Biochemist: The target is a putative bacterial pterin-4-alpha-carbinolamine dehydratase: MNLAEKHCVPCRGGVPPLKGEALEQMKAQVPGWQVVDEHHLARTHTFPDFRTALDFVNRVGAIAEAEGHHPDVYLSWGKAEVRIWTHKINGLTESDFILAAKIDGLSR

The starting nanobody, numbered sequentially along its chain, is: EVQLVESGGGLVQAGGSLRLFCAASGFTVSDRAMAWLRQAPGKRREWVAYILSDGFTNYADSVRDRFTISRDNAKNTVSLQMNSLKPEDTAIYFCAAPGGPSPGFSVPYDYLAHWGQGTQVTVSS

Structural biologist: All structures and binding effects here are computed estimates, untested by experiment.

Biochemist: Does P108Y in the binder's CDR3 reduce affinity?

Structural biologist: Yes, predicted affinity decreases. Proline nestles against target H45, F47 and F56, whereas the tyrosine candidate has no reliable pose. Tyrosine may be too bulky there, or the loop may need proline's rigidity.

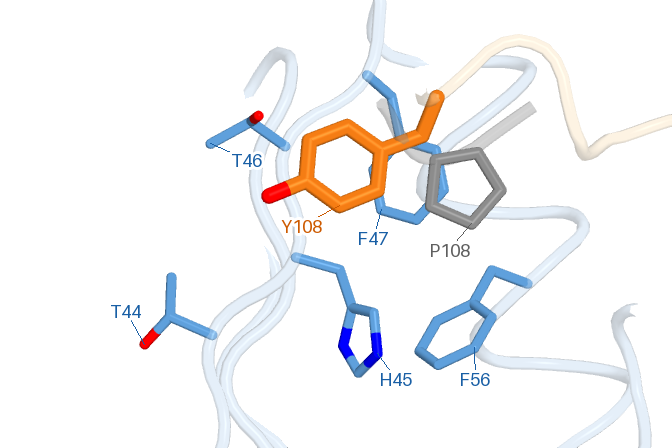
P108Y, with the old side chain gray, the new one orange, and target residues including H45, F47 and F56 blue. These views use one predicted model apiece and draw its polar contacts as dashes; a bond that most other predictions lack is treated as absent in the text.

Biochemist: Does S106N, also in CDR3, strengthen the binder's hold?

Structural biologist: No, modelled binding gets weaker. Serine rests against target T52. Asparagine's placement is uncertain, but its polar amide may be costly to bury there.

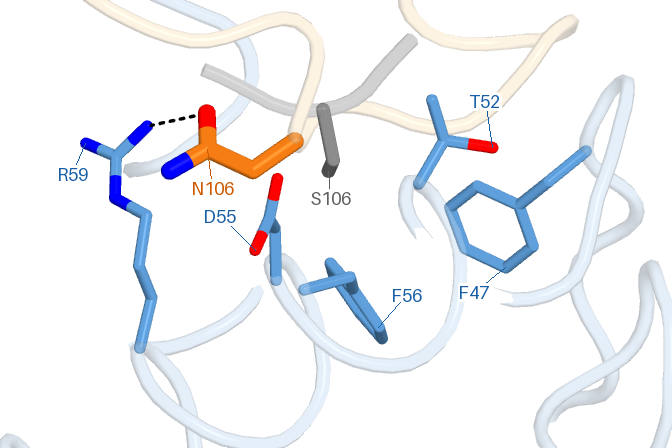
S106N with target F47, T52 and D55.

Biochemist: Does Y50H in CDR2 bring stronger binding than the baseline, our best design so far?

Structural biologist: No, binding is expected to weaken. Tyrosine lies against target P48, D49 and T52 and hydrogen-bonds to D49. Histidine gives no dependable pose; its shorter side chain may not span that patch.

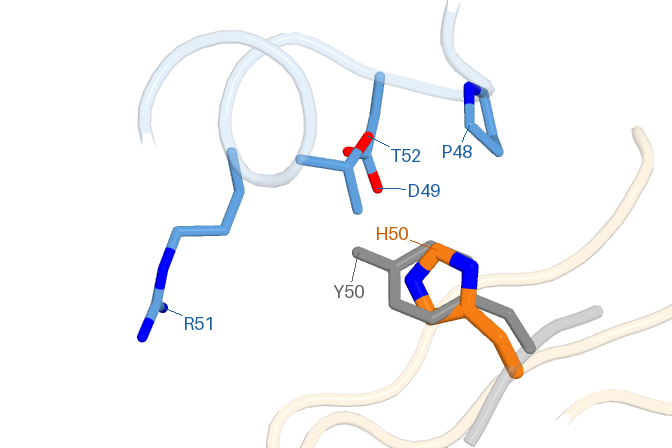
Y50H with target P48, D49 and T52.

Biochemist: With S106K, is binding tightened or loosened?

Structural biologist: Loosened, by the look of the prediction. What replaces serine's contact with target T52 is unclear, though a charge may suit that spot poorly.

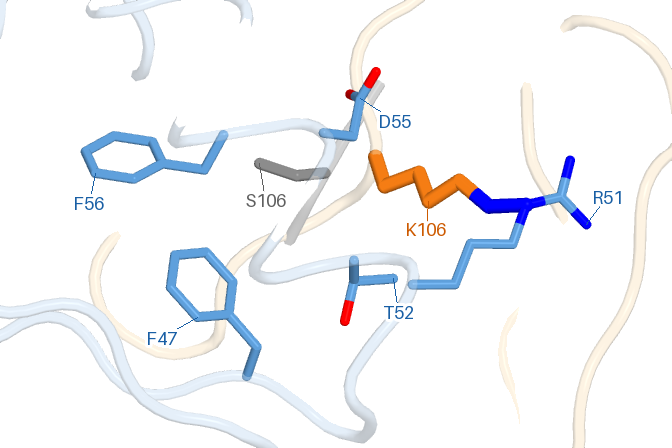
S106K with target R51, T52 and D55.

Biochemist: Does L52H in CDR2 make this a weaker binder?

Structural biologist: Yes, weaker as modelled. Leucine only grazes target R51 and D55, and the candidate cannot be placed reliably, so the contacts don't explain the loss.

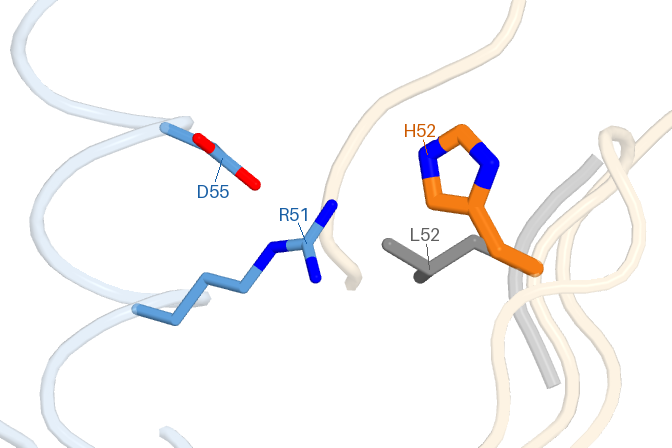
L52H with target R51 and D55.

Biochemist: Does Y111I in CDR3 reduce affinity?

Structural biologist: Yes, computed affinity falls. Tyrosine spreads across target H45, F56, L106 and S107. Isoleucine's contacts are uncertain, but a branched side chain probably cannot cover what a flat ring does.

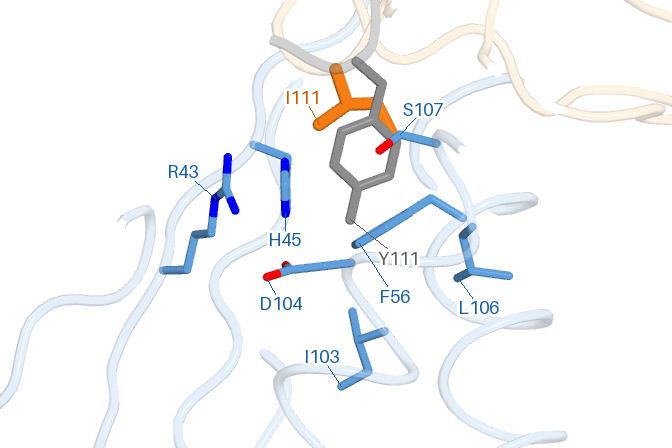
Y111I with target H45, F56, L106 and S107.

Biochemist: Do G104N and F105Y together in CDR3 strengthen the hold?

Structural biologist: Yes, predicted binding strengthens, and this candidate replaces the starting design as baseline. Binder G104 brushes target D55, and N104 brushes R51 and D55. Binder F105 only skims target D55 and R59, while Y105 lies against R59 and hydrogen-bonds to it. That contact could help, as could a less flexible loop without glycine, but neither swap is isolated.

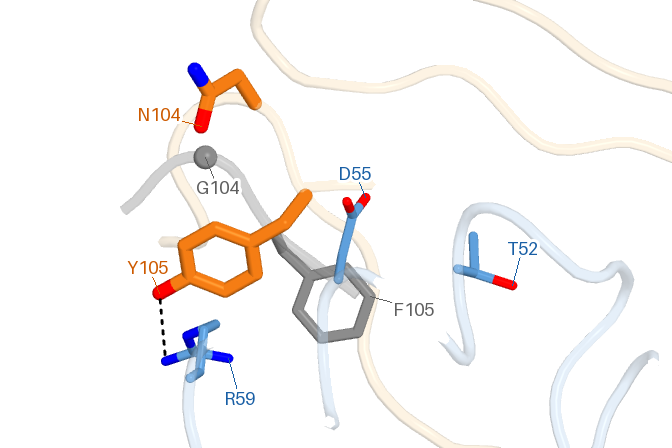
G104N and F105Y with target T52, D55 and R59.

Biochemist: Does N58K in CDR2 bring stronger binding than this new baseline?

Structural biologist: No, modelled binding weakens greatly. Asparagine hydrogen-bonds to target D49, and lysine yields no trustworthy pose. Despite the opposite charges, the site seems to prefer a short, well-placed amide.

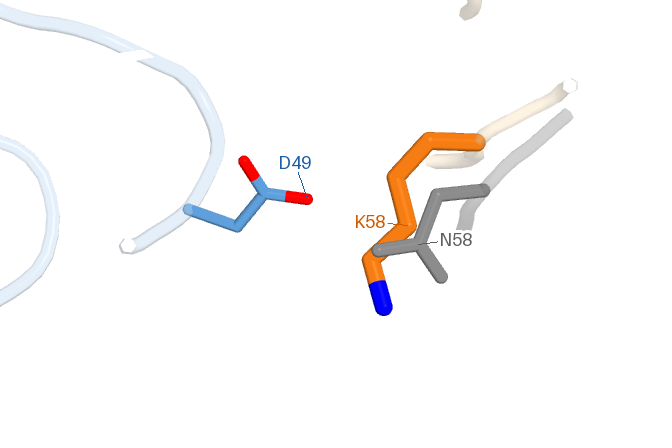
N58K with target D49.

Biochemist: With Y105P, is binding tightened or loosened?

Structural biologist: Much loosened, the prediction suggests. Proline's placement is unresolved, but it lacks the aromatic ring and hydroxyl that tyrosine offers target R59, and may distort the loop.

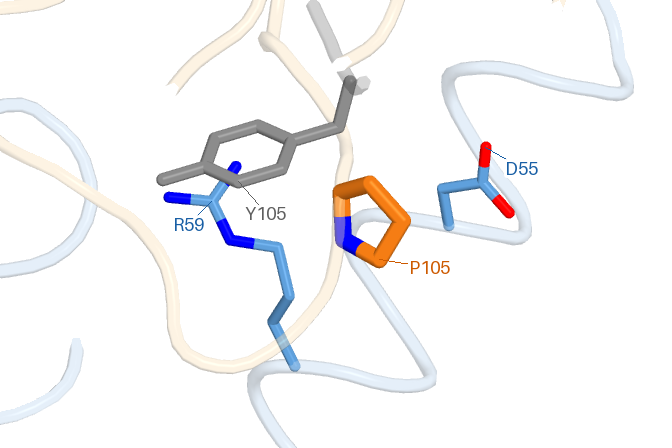
Y105P with target D55 and R59.

Biochemist: Do Y50F and Y105K together make a weaker binder?

Structural biologist: Yes, far weaker as computed, with no convincing pose. Binder position 50 loses the hydroxyl that presumably bonds to target D49, while 105 trades its ring and hydrogen bond at target R59 for a potentially repulsive charge. Either or both could be responsible.

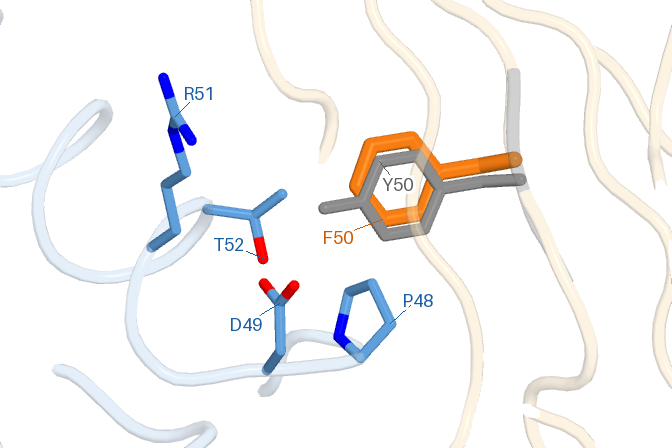
Y50F with target P48, D49 and T52.

Biochemist: Does D110A in CDR3 reduce affinity?

Structural biologist: Yes, predicted affinity drops sharply. Aspartate forms a salt bridge with target R43 and a hydrogen bond with H45. The new pose is uncertain, but alanine's methyl can supply neither, which may explain the drop.

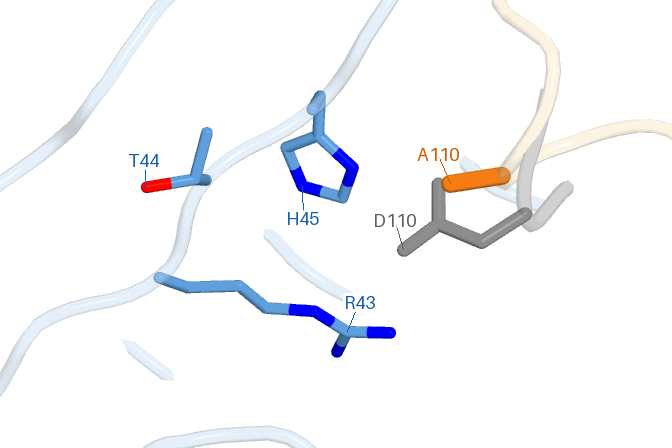
D110A laid onto the earlier design's pose, with target R43, T44 and H45.

Biochemist: Do Y105S and P108Y strengthen the hold?

Structural biologist: No, modelled binding gets much weaker, and no clear arrangement emerges. The pair removes both the ring against target R59 and the proline against target H45, F47 and F56. P108Y is already unfavorable alone, so serine's share is unknown.

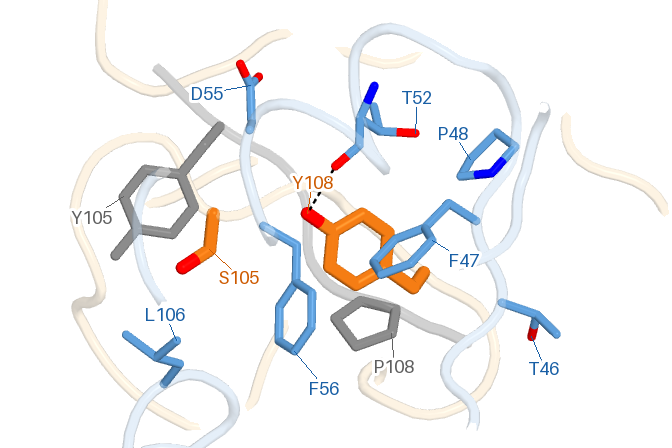
Y105S and P108Y with target F47, D55 and F56.

Biochemist: Do F56E in CDR2 and S106K bring stronger binding than the baseline?

Structural biologist: No, binding is expected to weaken greatly. Binder F56 leans on target R51, and binder S106 on target T52; neither replacement can be placed confidently. Glutamate's charge may not make up for the lost ring, but the already unfavorable S106K confounds that reading.

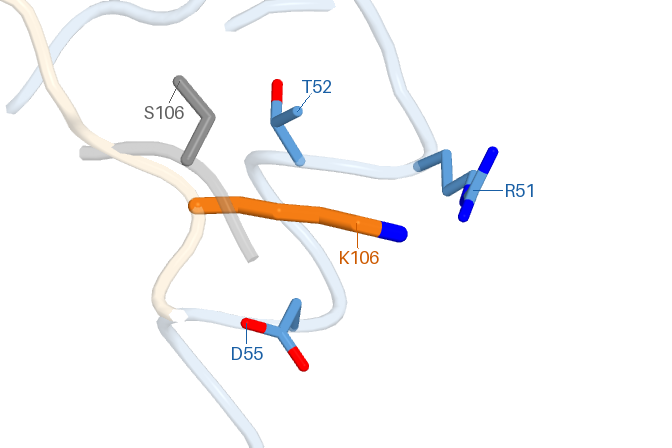
S106K with target R51, T52 and D55.

Biochemist: With D110L, is binding tightened or loosened?

Structural biologist: Greatly loosened in the prediction, without a reliable pose. Like alanine, leucine cannot reproduce aspartate's polar bonds to target R43 and H45, suggesting that nonpolar bulk is no substitute.

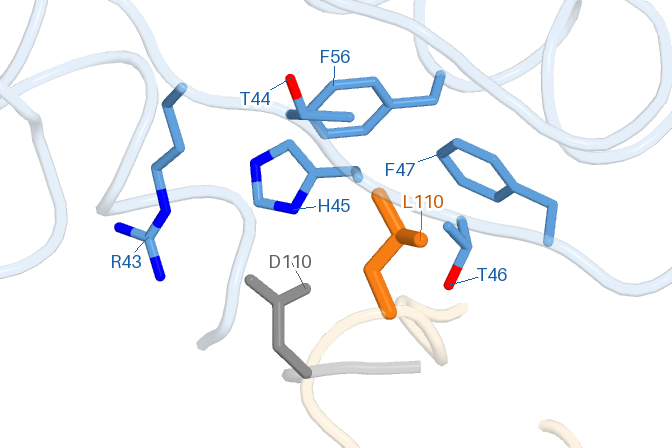
D110L laid onto the earlier design's pose, with target R43, H45 and F47.

Biochemist: Does Y111Q make this a weaker binder?

Structural biologist: Yes, much weaker as modelled. The baseline's tyrosine covers target H45, L106 and S107, while glutamine's contacts are unresolved. With both polar and aliphatic replacements losing, the aromatic ring seems important.

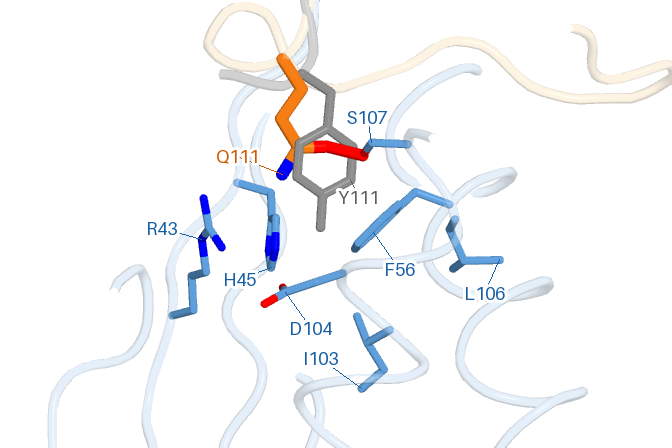
Y111Q with target H45, L106 and S107.

Biochemist: Does S106L reduce affinity?

Structural biologist: No, predicted affinity increases, and the swap joins the baseline. Serine contacts target T52, while leucine reaches P48 as well. Given the asparagine and lysine results, this patch appears to welcome a larger side chain if it is nonpolar. The gain comes despite lost hydrogen bonds from binder Y105 to target R59 and binder D110 to target H45.

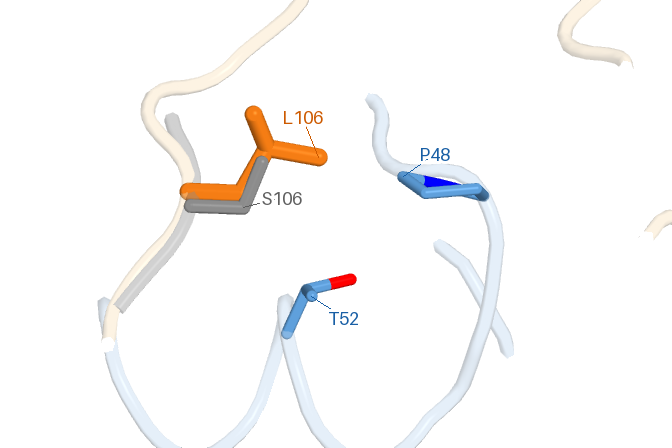
S106L with target P48 and T52.

Biochemist: Does Y50S strengthen the hold?

Structural biologist: No, computed binding gets far weaker. The pose is uncertain, but serine, although it keeps a hydroxyl, is probably too short to bond to target D49 or cover P48 and T52 as tyrosine does.

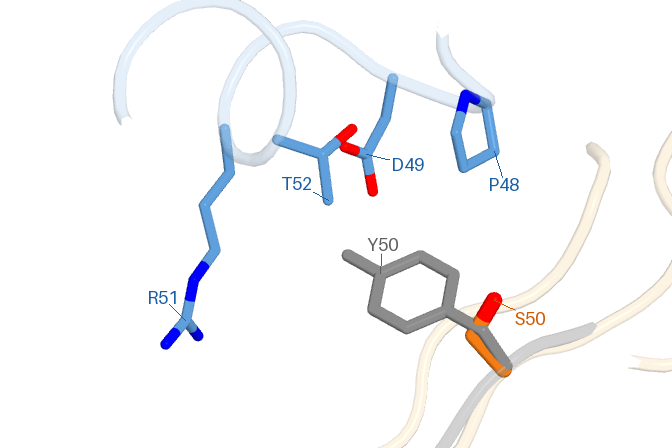
Y50S laid onto the earlier design's pose, with target P48, D49 and T52.

Biochemist: Does Y105F bring stronger binding than the baseline?

Structural biologist: Yes, stronger binding is predicted, and the swap is kept. Both rings lie against target R59. Tyrosine's hydrogen bond is already gone in this baseline, so its hydroxyl may be dispensable, though the contacts don't explain the gain.

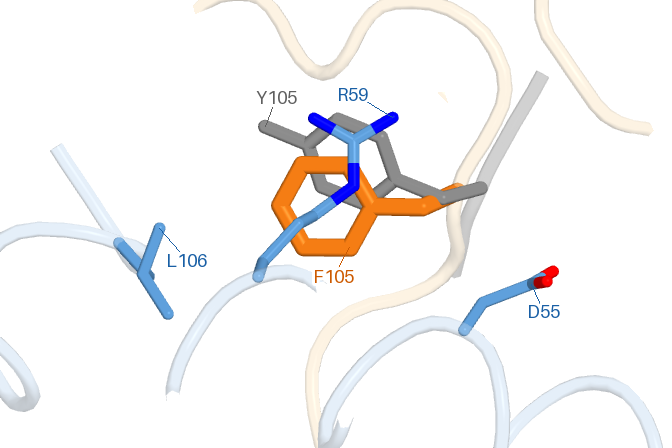
Y105F with target D55, R59 and L106.

Biochemist: Which design is best overall?

Structural biologist: That last candidate, which carries G104N and S106L, with position 105 back at phenylalanine. It is predicted to bind far better than the start, with moderate confidence in the interface. Its sequence is: EVQLVESGGGLVQAGGSLRLFCAASGFTVSDRAMAWLRQAPGKRREWVAYILSDGFTNYADSVRDRFTISRDNAKNTVSLQMNSLKPEDTAIYFCAAPGGPSPNFLVPYDYLAHWGQGTQVTVSS

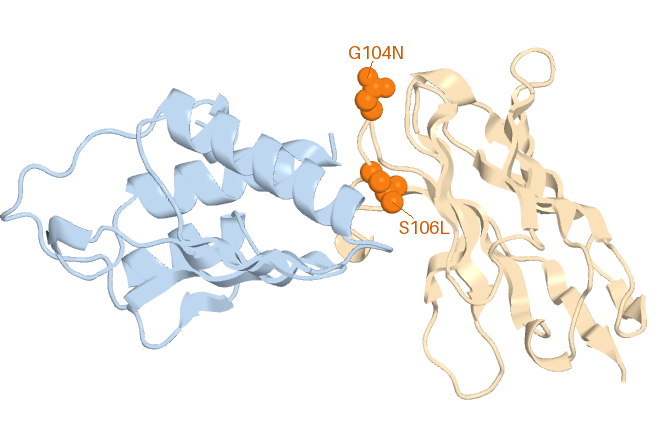
The final complex, with the target pale blue, the binder pale orange and the side chains changed by G104N and S106L as orange spheres.

Biochemist: What does this target want from a binder?

Structural biologist: The predictions favor rings and nonpolar side chains around target H45, F47, P48, T52 and F56, supplied by the binder's framework W47, aromatic Y50 and Y111, compact P108 and hydrophobic L106. Binder Y50 and N58 hydrogen-bond to target D49, while binder F56 and F105 lie against target R51 and R59. Backbone hydrogen bonds tie CDR3 to target T46, R59 and S107.

They also favor binder D110 over nonpolar replacements, although its salt bridge is absent from the final model, where binder Y111 contacts target R43 and hydrogen-bonds to target H45 and D104. Binder N104 is retained, but its own contribution is unknown.

On the binder, the predictions argue against replacing the tyrosines at 50 and 111, and against lysine at 58, proline at 105, asparagine or lysine at 106, and a bulky ring at 108.